# A nanobody against a Pseudomonas DUF1652 domain-containing protein

Target sequence: MFLSALELRNIIESSFLPKRCQCSLSPDLTMTVKVYADKQTDHVDLLVTGINAKRLTGSREINDLIAELRSDIQHRAEFRPLHLDRKAI

Starting nanobody, numbered sequentially along the chain: QVQLQESGGGLVQAGGSLRLSCAASGTTKYIDSMGWYRQAPGKERELVAGINRGGSTNYADSVKSRFTISRDNAKNTVYLQMNSLKPEDTAVYYCAAQKRFSINVDYWGQGTQVTVSS

Structure prediction before any mutation:
């Protein structure tokens, strides 16, 4: 059973409570996750774009992504993606 | 917080060889793929070679059979052995690293110049 876009967003967003998290999913299954420092500020702890939601095929993959994002927050990753056209390694 | 450090670039005559190295440091746990891109003056940056955690490789058609990518997981280092170099291989070579769920390259090195003279 495929998760709906709403179900996937809810799982990701709830994983960062009590911090406010906004997860968006484009029609091409590209996902963006933004995590704020707390509920009532616009200070951003993490912004990750270009997540391939096609690879989120089960609960293990979703949990692996969440662990990666939490590690990025803990290490205060400064992520500035270079937008090279569509070629992945 | 991944930092990529390239080494091994330089000037070489056509037909010669060079070996590039790229060492990854920092939070390398989530890196799945590493590789090399290059950019010649006036051209777009292009993938040269990539290798994933499982050892599967990918090469640009223009470098197949001449270039070999390899990976030392214990050192978080990738190598690009470049043989039979041609003047058209002249470019800045960038190390790149990509996390498992990323669509695009997540981390770039500063680049190392390779110049192949005729």
């Amino acid at each position: 059973m495929f998760l709906s876009a709403l179900e996937l967003r809810n799982i990701i967003e709830s994983s960062f409570l009590p911090k406010r998290c906004q997860c968006s999913l484009s029609p091409d299954l590209t996902m963006t996750v933004k995590v704020y420092a707390d509920k009532q500020t616009d200070h951003v702890d993490l912004l990750v774009t270009g997540i391939n939601a096609k690879r989120l095929t089960g609960s293990r993959e979703i949990n692996d992504l969440i662990a990666e994002l939490r590690s990025d927050i803990q290490h205060r990753a400064e992520f500035r993606p270079l937008h090279l056209d569509r070629k992945a390694i | 917080q991944v930092q990529l450090q390239e080494s091994g670039g330089g000037l070489v005559q056509a037909g010669g060889s060079l070996r590039l190295s790229c060492a990854a440091s920092g939070t390398t746990k989530y890196i799945d793929s590493m590789g090399w891109y290059r950019q010649a003056p006036g051209k777009e940056r292009e993938l040269v070679a990539g290798i994933n955690r499982g050892g599967s490789t990918n090469y640009a058609d223009s470098v197949k059979s001449r270039f070999t990518i390899s990976r030392d997981n214990a050192k978080n280092t990738v190598y690009l052995q470049m043989n039979s170099l041609k003047p058209e291989d002249t470019a800045v070579y960038y190390c790149a690293a990509q996390k498992r769920f990323s669509i695009n390259v997540d981390y770039w090195g500063q680049g190392t110049q390779v110049t192949v003279s005729s």

Nothing here is measured; every structure and outcome is a prediction.

## CDR1 and CDR3 against the target's helices and loops

Do Y30N and I103N improve or worsen binding?

Result: They greatly worsen predicted binding, and the starting design remains the template. Binder Tyr30 rests on the target's helical Ala67, Glu68 and Ser71, while Ile103 covers target Thr30, Gly50, Ile51 and Asn52. The candidate has no reliable placement, perhaps because small, polar asparagines cannot replace those surfaces.

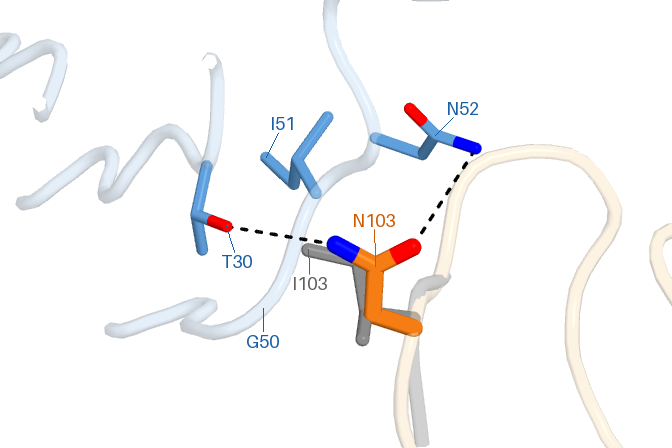
I103N near target Thr30, Gly50, Ile51 and Asn52, with the old side chain gray, the new one orange and target residues blue. Each close-up shows one of several predicted models, with close polar atoms joined by dashes; the text counts only contacts that most of the models share.

Judge K99H with N104M: does binding drop?

Result: Yes, sharply in the prediction, leaving the docking uncertain. Binder Lys99 forms salt bridges with target Glu68 and Asp72, which a shorter, mostly neutral histidine probably cannot sustain. Asn104 only grazes target Leu84 and Arg86.

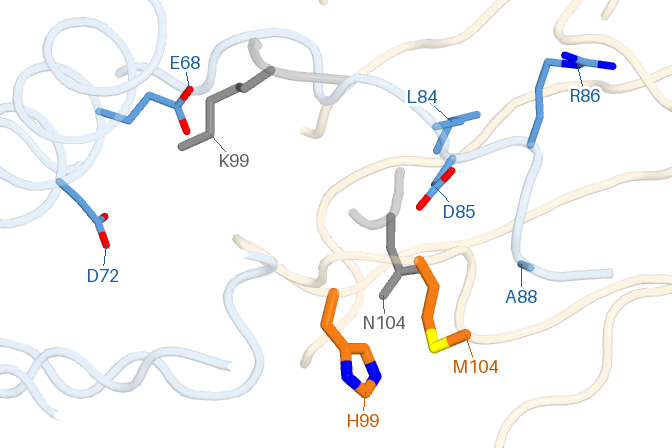
K99H and N104M near target Glu68, Asp72, Leu84 and Arg86.

Could S33N with F101W boost affinity?

Result: No, expected affinity falls steeply, and no clear complex emerges. Binder Ser33 touches target Ile89, while Phe101 nestles among target Arg55, Leu56, Glu61, Asp64 and Leu65. Tryptophan may be too large for that pocket, though Asn33 could also be responsible.

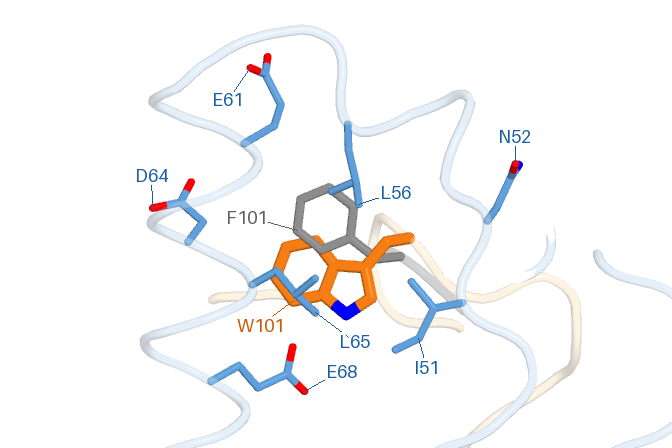
F101W among target Leu56, Glu61, Asp64 and Leu65.

Are I103V and N104E a help or a hindrance?

Result: They improve predicted binding, and this candidate becomes the template. Binder Val103 gives up target Thr30 and Ile51 but keeps the backbone hydrogen bond to Gly50. Glu104 lies against target His83 and Arg86, where a negative charge plausibly suits the arginine, although no salt bridge appears. Binder Tyr30 loses touch with target Ala67.

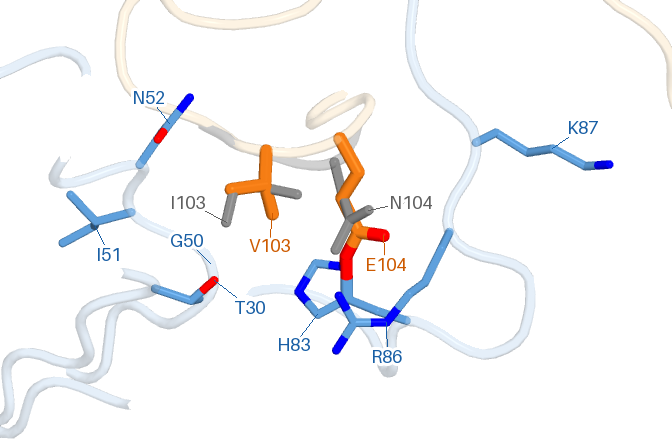
I103V and N104E near target Gly50, Asn52, His83 and Arg86.

Does binding drop with S33A and K99R?

Result: No, modelled binding climbs, and both edits join the template. Binder Ala33 offers target Ile89 a nonpolar neighbour, while Arg99 keeps both salt bridges to target Glu68 and Asp72 despite the positive Arg80 nearby. Binder Tyr37 also gains contact with target Ala88, and Glu104 with Leu82. Neither edit can be credited alone.

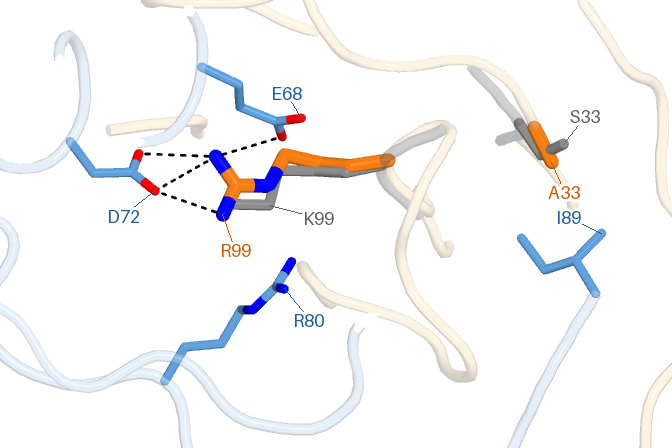
S33A and K99R near target Ile89, Glu68, Asp72 and Arg80.

## The Leu56 pocket, the target's tail and the Glu68 helix

Could G35M with F101V strengthen binding?

Result: No, predicted binding is far weaker, with no dependable pose. Valine probably underfills the pocket that binder Phe101 occupies beside target Leu56 and Leu65. Methionine also adds bulk where binder Gly35 just brushes target Ile89.

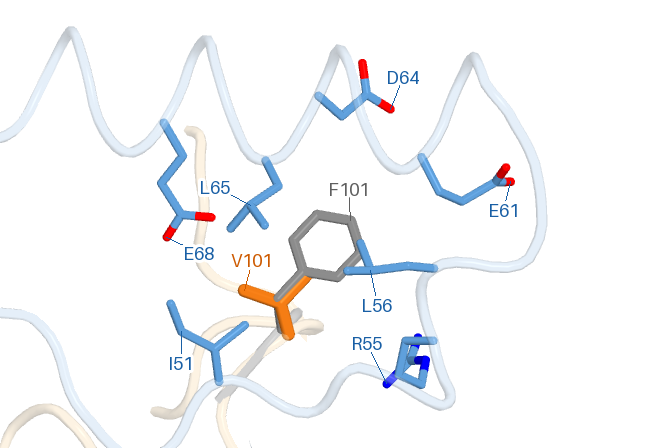
F101V, overlaid on the template's pose, near target Arg55, Leu56 and Leu65.

Do Y30E and V105S improve or worsen binding?

Result: They worsen it greatly in the model, which cannot settle on a placement. Binder Val105 pairs its backbone with target Lys87 and lies along Lys87, Ala88 and Ile89; serine offers less nonpolar surface there. Replacing binder Tyr30 with glutamate may also repel target Glu68.

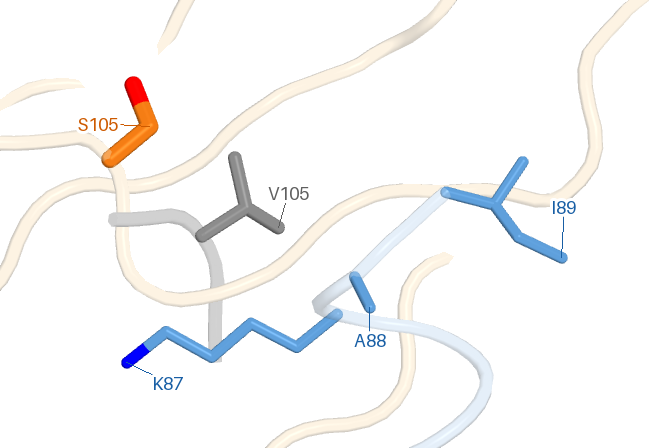
V105S beside target Lys87, Ala88 and Ile89.

Consider Y30H with R99K: does binding fall?

Result: Yes, computed binding falls heavily, and the pose is unresolved. Lysine at binder position 99 bridges target Glu68 and Asp72 in earlier templates, so suspicion leans toward replacing Tyr30, which contacts target Glu68 and Ser71.

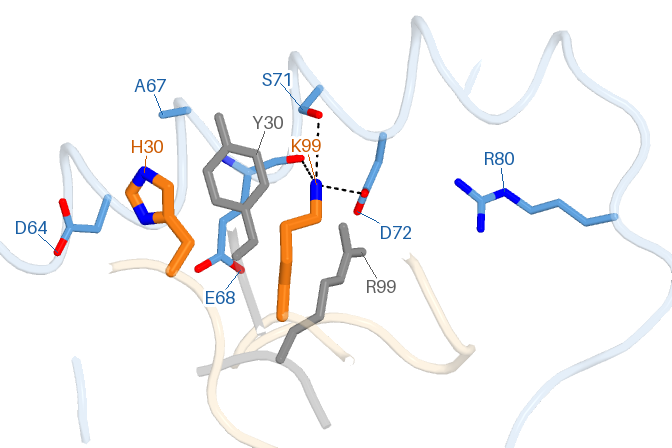
Y30H and R99K near target Glu68, Ser71, Asp72 and Arg80.

Could F101Y with S102E raise affinity?

Result: No, expected affinity is much lower, without a trustworthy complex. Tyrosine adds a hydroxyl that the pocket around target Leu56 and Leu65 may not accommodate. Binder Ser102 hydrogen-bonds to target Arg80; glutamate could complement that charge but may be too long.

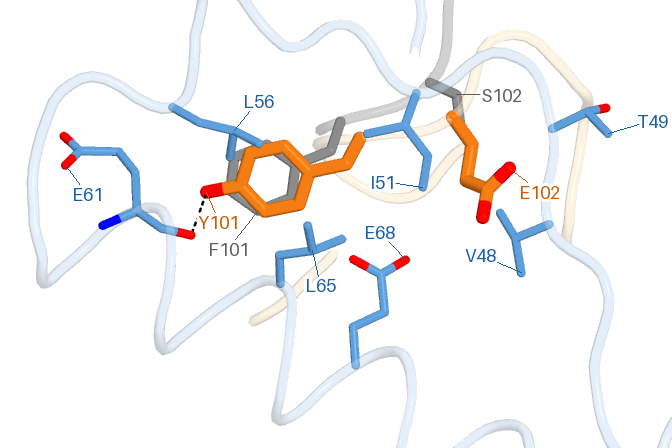
F101Y and S102E near target Val48, Thr49, Leu56 and Leu65.

Do Y30T and A33F help or hurt?

Result: They hurt predicted binding badly, and the docking becomes doubtful. Threonine probably cannot span target Glu68 and Ser71 as binder Tyr30 does, and a rigid ring replacing Ala33 may crowd target Ile89.

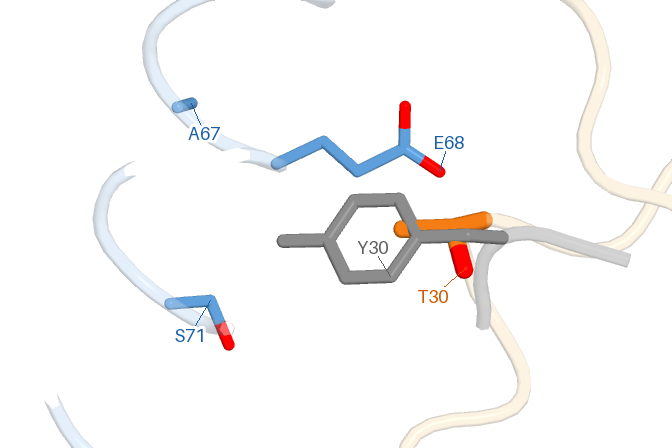
Y30T near target Ala67, Glu68 and Ser71.

Does binding drop with Y30H and D32E?

Result: Yes, modelled binding drops a long way. Binder His30 keeps target Glu68 but loses Ser71, and Glu32 finds no stable partner where Asp32 skims target Arg55. Binder Tyr37, Ala96 and Glu104 lose contact with target Ala88, Ile89 and Leu82 respectively, although Arg45 gains contact with target Lys87. This suggests that CDR1 edits can shift the wider interface.

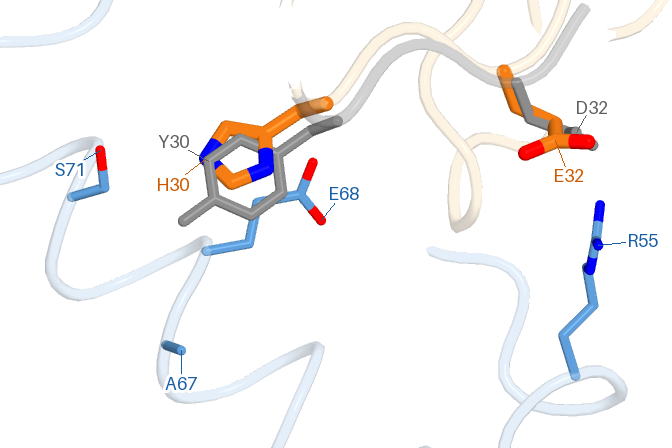
Y30H and D32E near target Arg55, Glu68 and Ser71.

Could R99L with F101Y boost binding?

Result: No, the prediction is far poorer and gives no convincing pose. Leucine cannot form binder Arg99's salt bridges with target Glu68 and Asp72, and Tyr101 again brings a hydroxyl to the leucine-lined pocket.

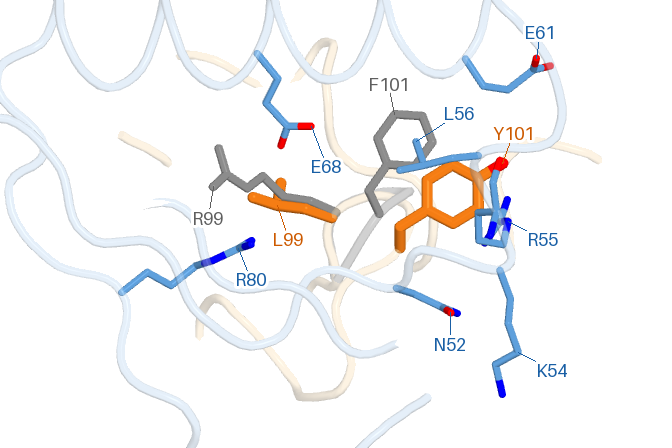
R99L and F101Y, overlaid on the template's pose, near target Leu56, Glu61, Glu68 and Arg80.

Do T27I and R99F improve or worsen binding?

Result: They worsen computed binding severely, leaving the placement uncertain. Binder Thr27 rests on target His75, but the likelier cause is exchanging Arg99 for an uncharged ring beside the target's acidic Glu68 and Asp72.

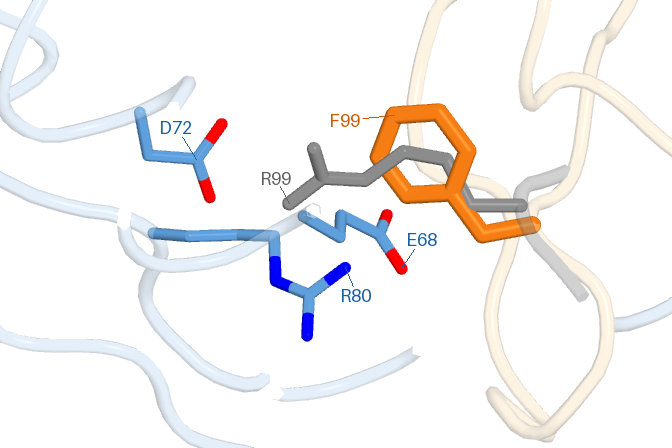
R99F, overlaid on the template's pose, near target Glu68, Asp72 and Arg80.

## Around target Ile89, Arg80 and Gly50

Judge A33S with G35V: does binding drop?

Result: Yes, predicted binding drops sharply. Binder Ala33 touches target Ile89 and Gly35 grazes it, but neither replacement holds a contact. Binder Tyr37, Arg45 and Ala96 also lose interactions with the target's Lys87–Ile89 tail. Since the starting design accommodates Ser33, Val35 displacing that tail is the likelier explanation.

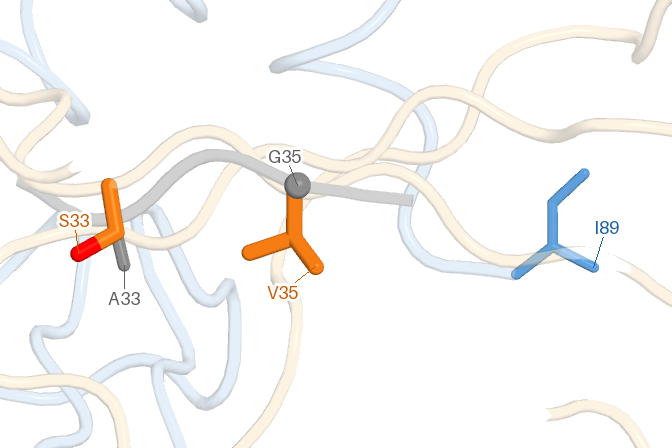
A33S and G35V beside target Ile89.

Could A33M with D106T boost affinity?

Result: Yes, expected affinity rises, and this candidate becomes the template. Binder Met33 keeps the contact with target Ile89, and its flexible, nonpolar chain may cover it better. Thr106 gives up Asp106's salt bridge to target Arg80 and has no lasting partner, so the contacts do not fully explain the gain.

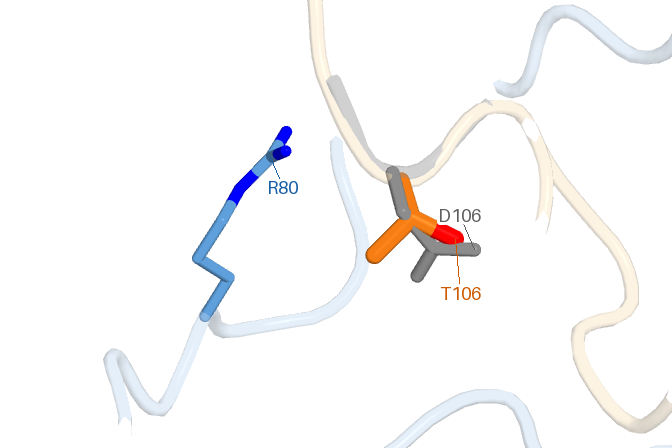
D106T near target Arg80.

Are G35F and F101N a help or a hindrance?

Result: They are a large hindrance to modelled binding, with no reliable docking. Asparagine removes binder Phe101's ring from target Leu56 and Leu65, while Phe35 may take space that target Ile89 needs.

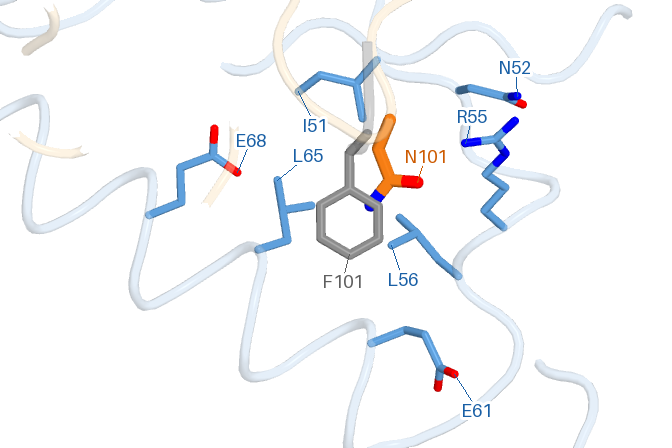
F101N near target Arg55, Leu56, Glu61 and Leu65.

Does binding fall with G35N and T106V?

Result: Yes, steeply in the prediction, and the pose is unclear. Binder Thr106 has no consistent target contact to lose, which points tentatively to Asn35 crowding target Ile89.

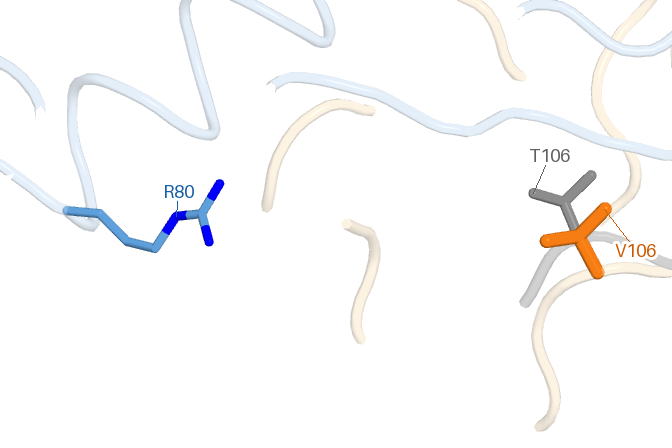
T106V near target Arg80.

Could V103L with E104M strengthen binding?

Result: No, predicted binding stays about level, and the template is kept. Binder Leu103 retains the backbone bond to target Gly50 and adds contact with Thr30 and Ile51. Met104 stays against target Arg86 and trades Leu82 for Asp85, suggesting that a negative charge is not essential here.

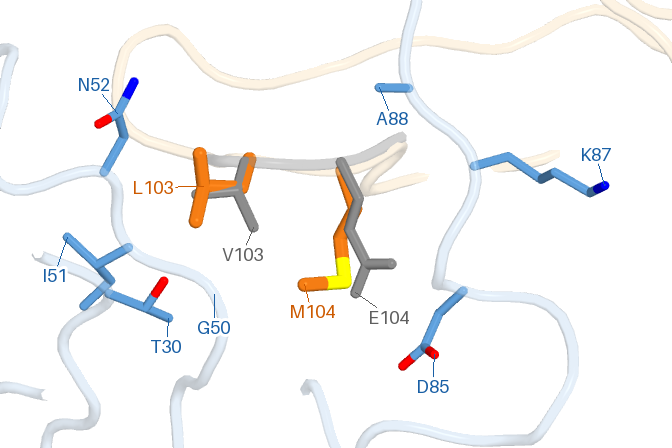
V103L and E104M near target Thr30, Gly50, Ile51 and Asp85.

## What the target asks of a binder

The best design carries S33M, K99R, I103V, N104E and D106T. It is predicted to bind far better than the starting nanobody, with a confidently modelled interface.

Its sequence: QVQLQESGGGLVQAGGSLRLSCAASGTTKYIDMMGWYRQAPGKERELVAGINRGGSTNYADSVKSRFTISRDNAKNTVYLQMNSLKPEDTAVYYCAAQRRFSVEVTYWGQGTQVTVSS

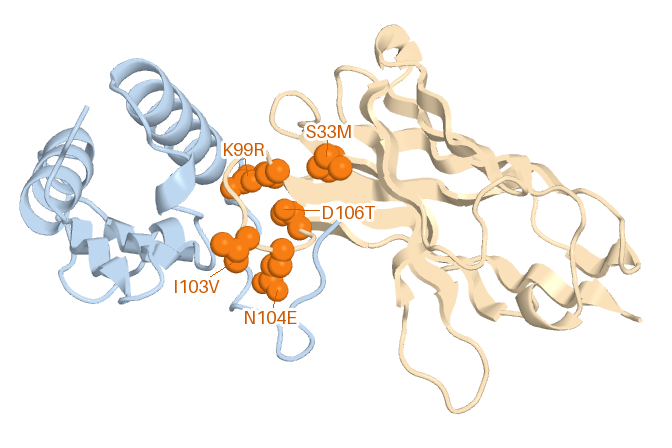
The whole final complex, with the target pale blue, the binder pale orange and side chains that differ from the start as orange spheres.

Because the edits come in pairs, single-position preferences are inferences. The predictions favor a CDR3 with positive charges facing the target's acidic helix: binder Arg99 with Glu68 and Asp72, and Arg100 with Glu61 and Asp64. They favor Phe101 in the pocket by target Leu56 and Leu65, its backbone bonded to Asn52, and an aliphatic residue at 103 whose backbone pairs with target Gly50. Position 104 appears more tolerant, and 106 can do without its salt bridge.

In CDR1, they favor Tyr30 against target Glu68 and Ser71, methionine at 33 beside target Ile89, and glycine at 35, apparently to leave room for the target's tail. That Lys87–Ile89 tail is held by binder Val105, Gln98 and Ala96, along with framework residues Tyr37, Arg45, Leu47 and Trp108.

The changes to avoid are replacing Tyr30 or Phe101, enlarging Gly35 and removing the positive charge at 99, since every candidate that does so is predicted to bind far worse. Polar residues at 103 or 105 and a ring at 33 also look unfavorable, each on the evidence of one candidate.